# An antibody Fv against a translation elongation factor-like protein

The target is a translation elongation factor-like protein from a Marinimicrobia bacterium, possibly a single domain of it.

Target sequence: MKEEEIGYVSNFMGNISVVIIEMTSGTLETGDTVHFKGRTTDFSETVSSMQIDHESVDKVKKNDSLGLKVKNKVRKRDKVYKVVD

Starting Fv sequence: VH: EVQLVESGPALVKPTQTLTLTCSFSGFSLSTDGVTVSWIRQPPGKALEWLALIAVNPILDYITYSSSLKTRLTISKDTSKSQVVLTMTNMDPVDTATYYCARVVVNVEKKLGYIDLWGRGTLVTVSS VL: QPVLTQPPSASGTPGQRVTISCSGSSSIIGKGSVSWYQQVPGTAPKLLIYGGNKRPSGVPDRFSGSKSATSASLAISGLQSEDEADYYCAALLIETILYLVFGGGTKLTVL

Co-folded model of the target and the binder:
């Protein structure tokens, strides 16, 4: 399974299970699989909904800050990878 | 004591933009994931959800009623401990009492509910 | 979008048990978080039941809630005259987005 690093977690809103991701490279679309990796974090999720600047979006790119609903806990500074292939 | 207080104009003319402010006391808007919603109720009619904001210093999470989304904007002013709702192109059918409310959300426990309502503010739209 | 359906009215006599229903899809009621609100005329609503069946502090235990995949129910036992009010079910969708839906409300009359 090939993965590309696309960003990192800048915050996690635990009560609503929304991660804030800072994109540092690549792109991310609804339906893609992301892999969160950190000291206590190692899981993958399918991207189901994303927001930029308070609006729902289907695609994000480098330098975007996005909110993403996730099913599992993440921590600040966890790395975010996009599963390719 | 924890309170939410709505403020804004009591009377708006058709086509004007309504701006409502929800002011907080007794809790901080700067806490991650504090969630506020606006709900309205036309006289003698049912409650209707409008918008929700879950606040965060980096990026807020916001949702809108699908039928009213194009007319609504919700935002925060952390320095004033306020949440602001803007609704464009007001019409007499938009006459209602507008409530702000605090929403408790815990996805792990599968909980989501309003634990605190403001008193409401009546907005009348007439020429 | 999502719809929650309640009967427009209900009635009972003091001391009796009354139930108020709330119907919706499994994606709303089954997977969402269901709550109930009491609104005395001229006042803001207040929370009665959250999480389908939980009572907040200060709500009498004669109020109870239950839900299935497509239906929720509020039960009021030992009906009292002060229970005359409007009752709303609501569901917060929490899995993919946060989205709040109210039922149409039920006017409860105590005879």

The site spreads over strands bearing Ser10, Asn11, Met13, Ser17, Val18, Ile20, Ser49, Gln51 and Ser65 to Lys69, and loops bearing Asn15, Ile16, His54, Lys71 and Lys73. Target residues have no prefix, while H: and L: mark the binder's heavy and light chains, each numbered sequentially. Every step modifies the incumbent, the best design so far, and is compared with it.

None of these antibodies was made or assayed, so all structures and binding effects are computed predictions.

## Step 1. H:Tyr61 and H:Val107

Two substitutions come together: H: tyrosine 61 to tryptophan and H: valine 107 to tyrosine. In CDR-H2, H:Tyr61 lies against Ile16, Val18, Gln51 and Lys69. In CDR-H3, H:Val107 touches Ile16 and Ser17 and forms a backbone-to-backbone hydrogen bond with Asn15.

The pair is predicted to bind far more tightly and becomes the incumbent. H:Trp61 covers Ile16, Val18, Ser49, Gln51 and Gly67, while H:Tyr107 keeps the valine's contacts and reaches Lys71. Elsewhere, H:Ile58 meets Asn11, H:Leu59 meets Ser65, and L:Thr96 loses its backbone hydrogen bond to Ser49. The larger side chains probably bury more surface, though their shares of the gain cannot be separated.

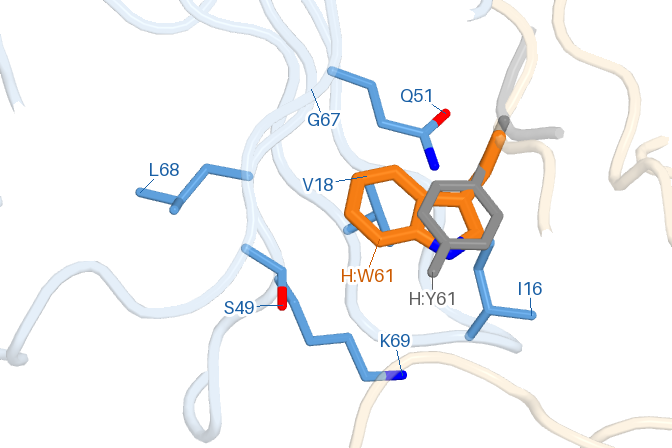
H: tyrosine 61 to tryptophan, with the old side chain gray, the new one orange, and target residues including Ile16, Val18, Gln51 and Gly67 blue. Throughout, dashed lines are the polar contacts of just the one model drawn; the text counts only contacts that most of the models share.

## Step 2. H:Trp61 and L:Ile97

H: tryptophan 61 to tyrosine is combined with L: isoleucine 97 to threonine. The tryptophan spans the patch from Ile16 to Gly67, whereas L:Ile97, in CDR-L3, only grazes Ser49.

Predicted affinity falls, and the incumbent stays. H:Tyr61 picks up Met13 and Lys69 but gives up Ser49 and Gly67, and L:Thr97 makes no lasting contact. A broad indole may fit better over Gly67, which has no side chain, but the light-chain change could also contribute.

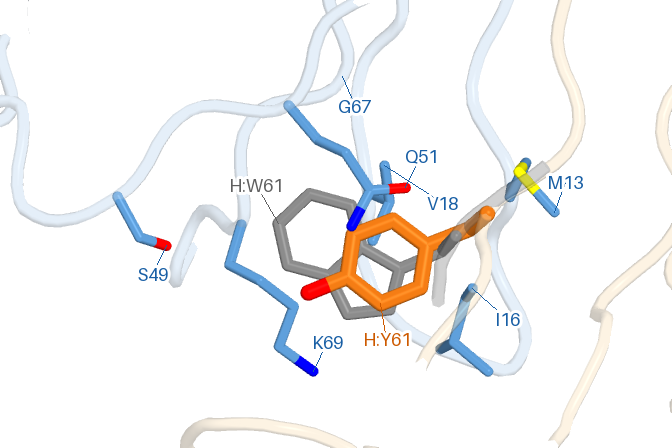
H: tryptophan 61 to tyrosine, beside Met13, Ile16, Val18, Ser49, Gln51, Gly67 and Lys69.

## Step 3. H:Thr35

The substitution is H: threonine 35 to isoleucine, in CDR-H1, where the threonine just brushes Asn15.

The calculation favors it, and it is carried forward. H:Ile35 lightly touches both Asn15 and Ile16, while H:Ile58 loses contact with Asn11. A nonpolar group may be a better neighbor for Ile16 than a hydroxyl, although such faint contacts explain little.

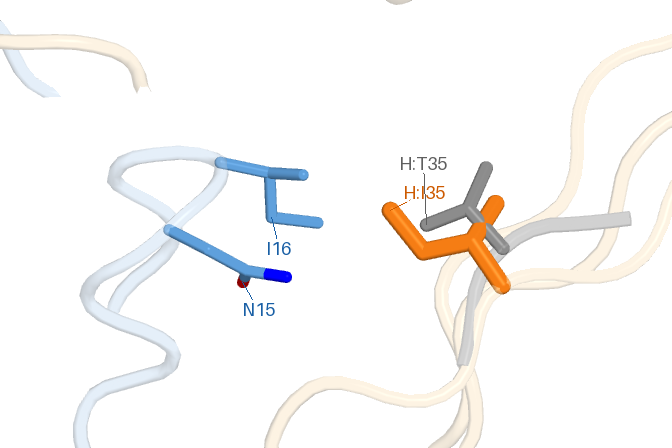
H: threonine 35 to isoleucine, beside Asn15 and Ile16.

## Step 4. H:Gly33

Also in CDR-H1, H: glycine 33 to aspartate alters a residue whose backbone hydrogen-bonds to Asn15.

The variant ranks about level with the incumbent and is not kept. H:Asp33 loses the bond and barely reaches Asn15, which suggests that this bond contributes little on balance.

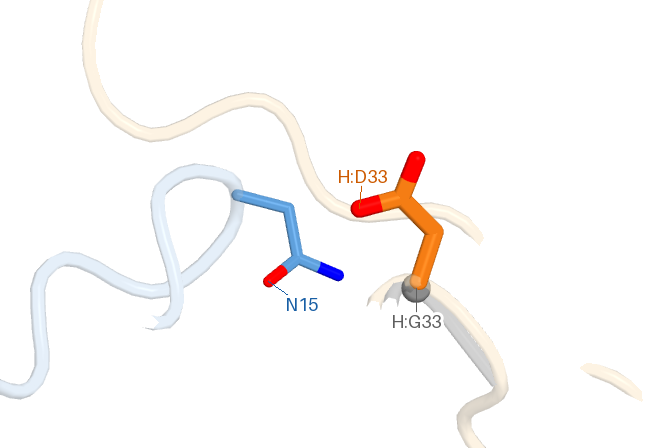
H: glycine 33 to aspartate, beside Asn15.

## Step 5. H:Asn106

H: asparagine 106 to glutamine lengthens a CDR-H3 side chain that has only glancing contact with Asn15.

Predicted affinity is essentially unchanged, so the asparagine stays. The glutamine is just as marginal, its longer reach apparently finding no new partner.

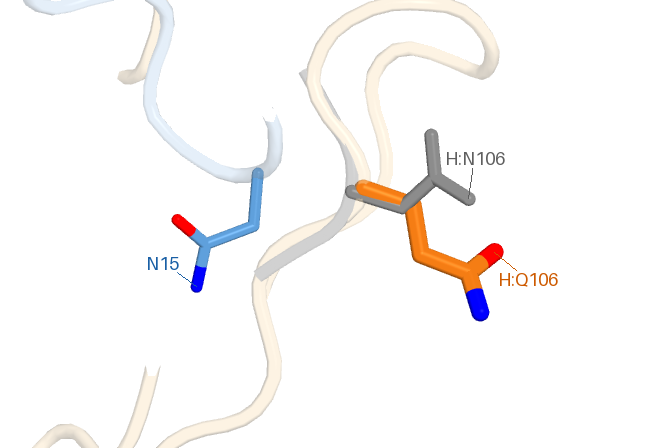
H: asparagine 106 to glutamine, beside Asn15.

## Step 6. H:Ile58

In CDR-H2, H: isoleucine 58 to tryptophan replaces a side chain resting on Ser10 and Ile20.

This design is predicted to bind more weakly and is set aside. H:Trp58 retains both contacts and adds Asn11, but nearby H:Asn56 loses its packing against Ile20. The bulky ring probably disturbs the loop's fit, so that the added contact costs more than it brings.

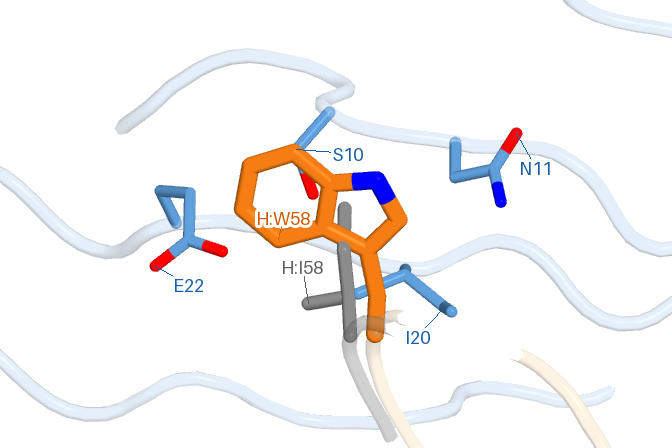
H: isoleucine 58 to tryptophan, beside Ser10, Asn11, Ile20 and Glu22.

## Step 7. H:Val105

H: valine 105 to alanine trims a CDR-H3 residue that packs against Ile16.

The variant ranks higher and becomes the incumbent. H:Ala105 only skims Asn15 and Ile16, so direct contact does not account for the gain. One possibility is that space is tight here and a methyl group lets the surrounding loop settle more comfortably.

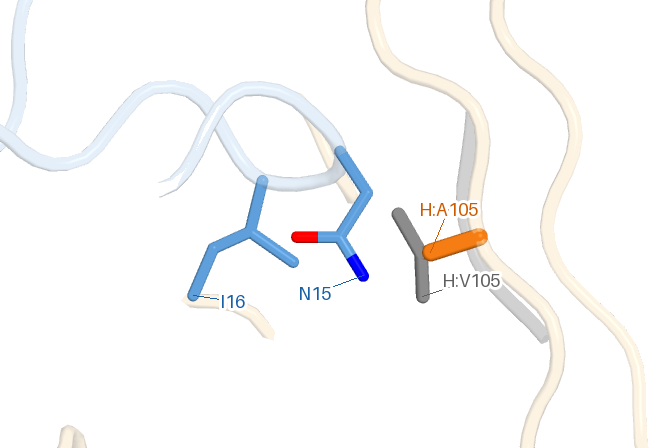
H: valine 105 to alanine, beside Asn15 and Ile16.

## Step 8. H:Tyr107 and L:Leu98

H: tyrosine 107 to serine accompanies L: leucine 98 to valine. The tyrosine lies along Ile16, Ser17 and Lys71, its backbone bonded to Asn15, and the CDR-L3 leucine also touches Ile16.

The calculation disfavors the pair, and neither is kept. H:Ser107 holds on to Asn15 and Ile16 but loses Ser17 and Lys71, while L:Val98 still reaches Ile16. H:Ala105 gains packing on Asn15 and L:Ile94 on Ile16, but L:Thr96 loses a backbone hydrogen bond that it makes to Lys69 in the incumbent. The missing ring is a plausible cause, though this step does not isolate it.

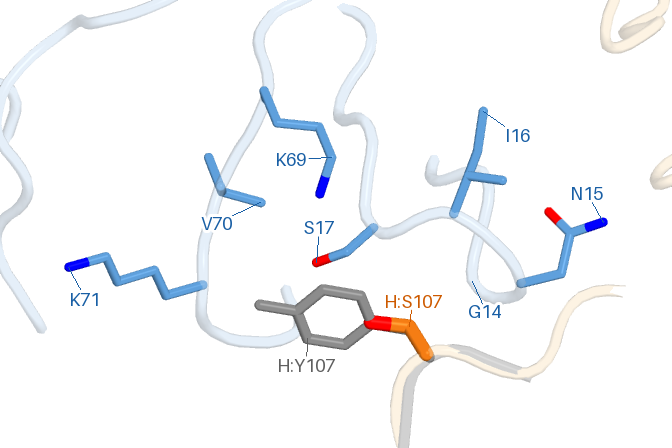
H: tyrosine 107 to serine, beside Asn15, Ile16, Ser17 and Lys71.

## Step 9. H:Tyr107

H: tyrosine 107 to asparagine is made alone, exchanging the ring that covers Ile16, Ser17 and Lys71 for a short amide.

The design ranks lower, so the tyrosine remains. H:Asn107 preserves the backbone bond to Asn15 but packs only on Ser17, and a new contact between L:Ile94 and Ile16 does not compensate. The ring's value probably lies in covering nonpolar surface, which may include the aliphatic stem of Lys71.

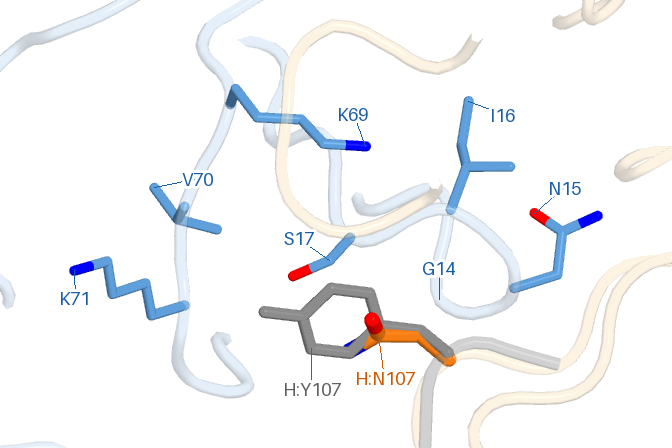
H: tyrosine 107 to asparagine, beside Asn15, Ile16, Ser17 and Lys71.

## Step 10. H:Asp32

H: aspartate 32 to serine removes a charge from CDR-H1. The aspartate hydrogen-bonds to Asn11 in the starting design but scarcely touches it in the incumbent.

The calculation shows no clear preference, and the aspartate stays. H:Ser32 has no persistent contact with the target, consistent with a peripheral position that has little to lose.

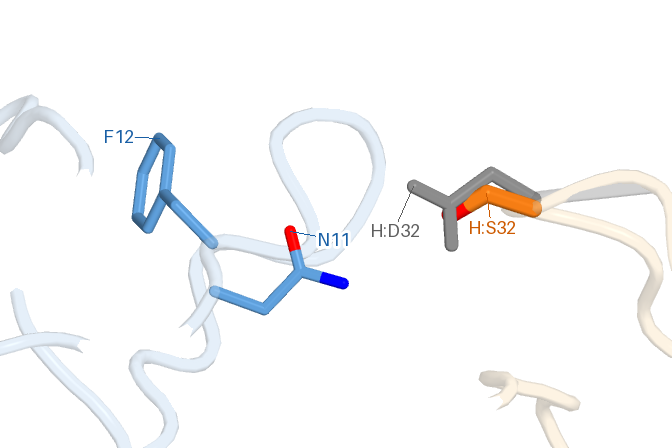
H: aspartate 32 to serine, beside Asn11 and Phe12.

## Step 11. L:Ile94 and L:Leu98

CDR-L3 receives L: isoleucine 94 to valine and L: leucine 98 to arginine. The backbone of L:Ile94 hydrogen-bonds to Lys69, and L:Leu98 leans on Ile16.

Predicted affinity falls sharply, and both are discarded. L:Val94 keeps its bond, but L:Arg98 makes no steady contact. The loop's other contacts shift: L:Glu95 takes over from L:Thr96 in bonding to Lys69, and L:Ile97 meets Ile16. A positive charge seems ill suited to a hydrophobic spot near a lysine, although the valine may share responsibility.

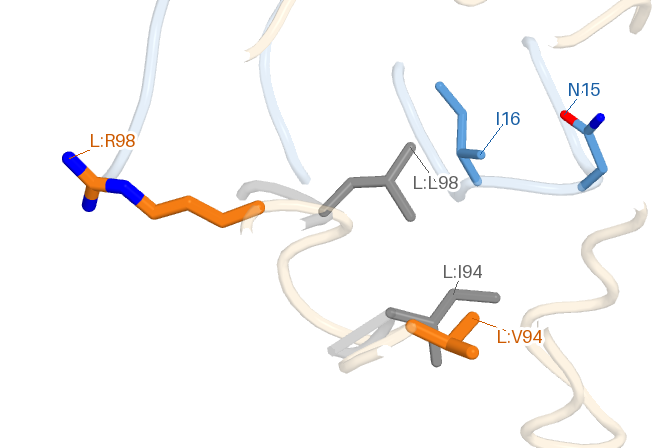
L: isoleucine 94 to valine and L: leucine 98 to arginine, with Asn15 and Ile16.

## Step 12. H:Ala105

H: alanine 105 to aspartate puts a carboxylate where a methyl group sits at the edge of Asn15 and Ile16.

The variant is strongly disfavored by the calculation and is dropped. No reliable model of the complex emerges, so new contacts cannot be described. If this position is cramped and shielded from water, as the preference for alanine over valine hints, burying a charge here would be costly.

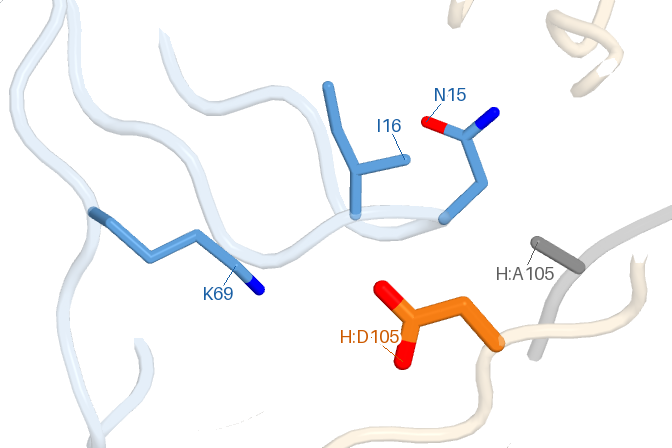
H: alanine 105 to aspartate, beside Asn15, Ile16 and Lys69.

## Step 13. L:Ile97

L: isoleucine 97 to alanine shortens a side chain in faint contact with Ser49.

Predicted binding holds steady, and the incumbent is retained. The alanine grazes Ser49 in the same way. This tolerance suggests that the loss in step 2 owes more to H:Tyr61 than to L:Thr97, though threonine is never tried alone.

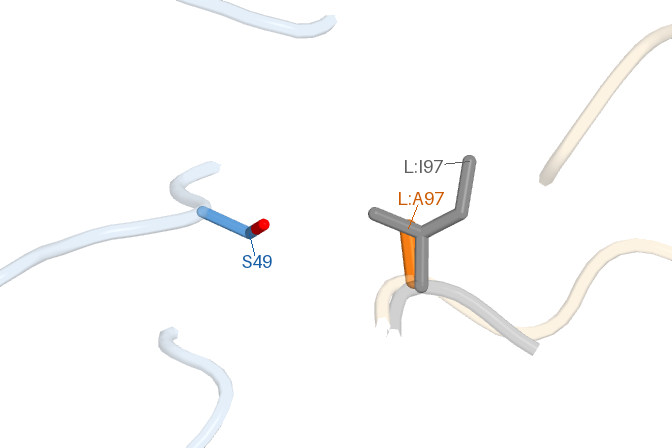
L: isoleucine 97 to alanine, beside Ser49.

## Step 14. H:Tyr107

H: tyrosine 107 to glutamine places a longer, flexible amide where the ring meets Ile16, Ser17 and Lys71.

Binding is predicted to be weaker, and the substitution is not adopted. H:Gln107 keeps only the backbone bond to Asn15. That bond survives every substitution tried here, so the tyrosine's advantage most likely comes from side-chain packing.

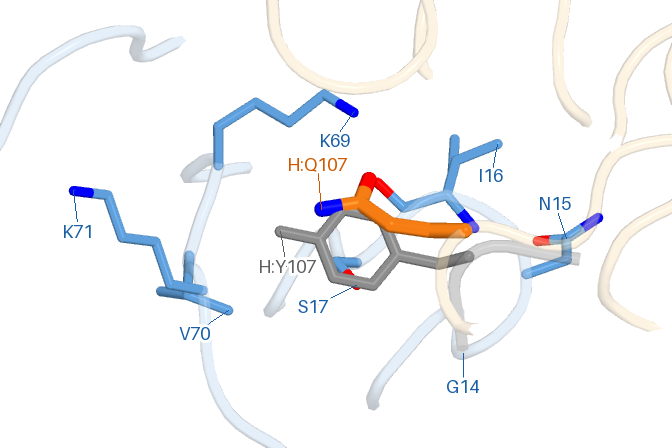
H: tyrosine 107 to glutamine, beside Asn15, Ile16, Ser17 and Lys71.

## Step 15. H:Ile35

H: isoleucine 35 to valine takes one carbon from a residue lightly touching Asn15 and Ile16.

The two designs rank about equally, and the isoleucine stays. The valine makes the same slight contacts. Since valine closely resembles the original threonine in shape, the gain in step 3 probably reflects nonpolar character more than length.

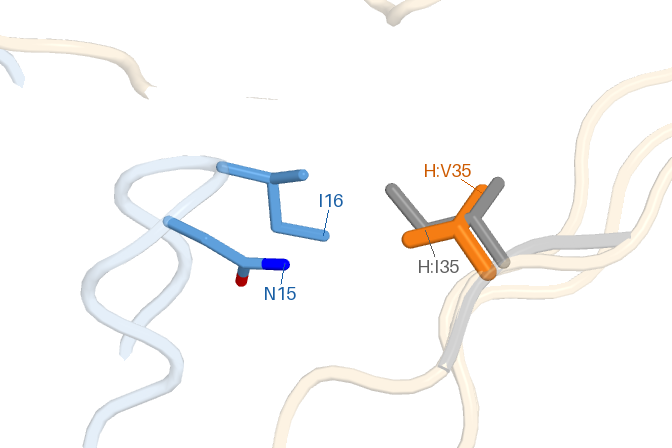
H: isoleucine 35 to valine, beside Asn15 and Ile16.

## Step 16. H:Ala54 and H:Asn56

H: alanine 54 to glutamine and H: asparagine 56 to leucine both alter CDR-H2. The alanine barely meets Met13 and Ile16, while the asparagine hydrogen-bonds to Asn11 and packs against Met13 and Ile20.

The pair ranks far lower and is discarded. The calculation finds no trustworthy binding arrangement for it. Leucine cannot make the asparagine's side-chain hydrogen bonds, and glutamine may crowd Met13 and Ile16; either or both could be responsible.

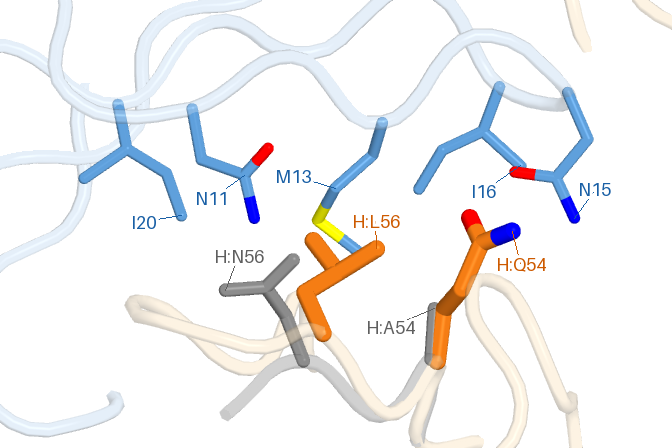
H: alanine 54 to glutamine and H: asparagine 56 to leucine, laid onto the incumbent's pose beside Asn11, Met13, Ile16 and Ile20.

## Step 17. H:Trp61 and H:Tyr107

H: tryptophan 61 to tyrosine and H: tyrosine 107 to valine restore the starting residues. The tryptophan now covers Ile16, Val18, Ser49, Gln51, Gly67 and Lys69, and H:Tyr107 covers Ile16, Ser17 and Lys71.

The variant is predicted to bind much more weakly, so the incumbent stands. H:Tyr61 retains only Ile16, Val18 and Gln51. H:Val107 adds packing on Asn15 but loses Lys71, and L:Thr96 loses its bond to Lys69. The result mirrors step 1 and suggests that the pair's broad coverage still matters after the later changes.

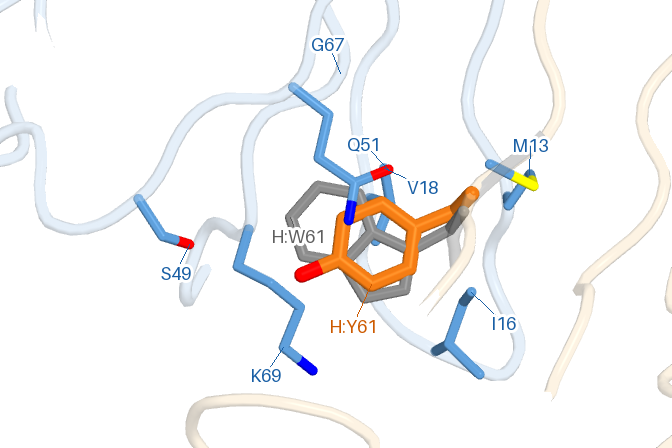
H: tryptophan 61 to tyrosine, beside Ile16, Val18, Ser49, Gln51, Gly67 and Lys69.

## The best design

The design from step 7 is the best overall, with H:Ile35, H:Trp61, H:Ala105 and H:Tyr107. It is predicted to bind far more tightly than the start, and its interface is modelled with confidence.

Final Fv sequence: VH: EVQLVESGPALVKPTQTLTLTCSFSGFSLSTDGVIVSWIRQPPGKALEWLALIAVNPILDWITYSSSLKTRLTISKDTSKSQVVLTMTNMDPVDTATYYCARVVANYEKKLGYIDLWGRGTLVTVSS VL: QPVLTQPPSASGTPGQRVTISCSGSSSIIGKGSVSWYQQVPGTAPKLLIYGGNKRPSGVPDRFSGSKSATSASLAISGLQSEDEADYYCAALLIETILYLVFGGGTKLTVL

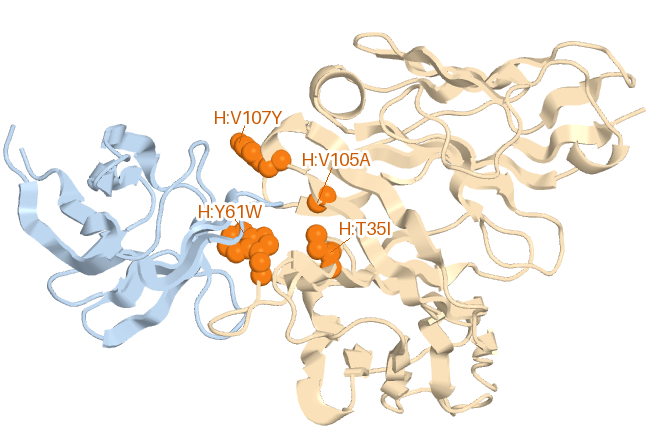
The final complex, with the target pale blue, the binder pale orange, and side chains that differ from the start as orange spheres.

## What this target asks of a binder

The predictions favor nonpolar packing around Ile16, led by two aromatic residues. H:Trp61 spreads from Ile16 and Val18 to Gly67 and Lys69, and H:Tyr107 extends over Ser17 to Lys71. Beside them, the preference is for a small uncharged residue at H:105 and isoleucine or valine at H:35. L:Leu98 also packs on Ile16, while H:Ile58 and H:Leu59 supply aliphatic cover for Ile20.

Polar contacts frame this packing. H:Asn56 bonds to Asn11, and backbone hydrogen bonds link H:Tyr107 to Asn15, framework residue H:Ile62 to Gln51, and L:Ile94 and L:Thr96 to Lys69. The final model also has a hydrogen bond from H:Asp60 to His54 and a salt bridge from H:Glu108 to Lys73, neither probed by substitution. H:32, H:33, H:106 and L:97 tolerate the single changes tried.

The predictions disfavor aspartate at H:105, tryptophan at H:58, and nonaromatic polar residues at H:107. On the less certain evidence of paired substitutions, they also argue against arginine at L:98 and against disturbing H:Ala54 and H:Asn56.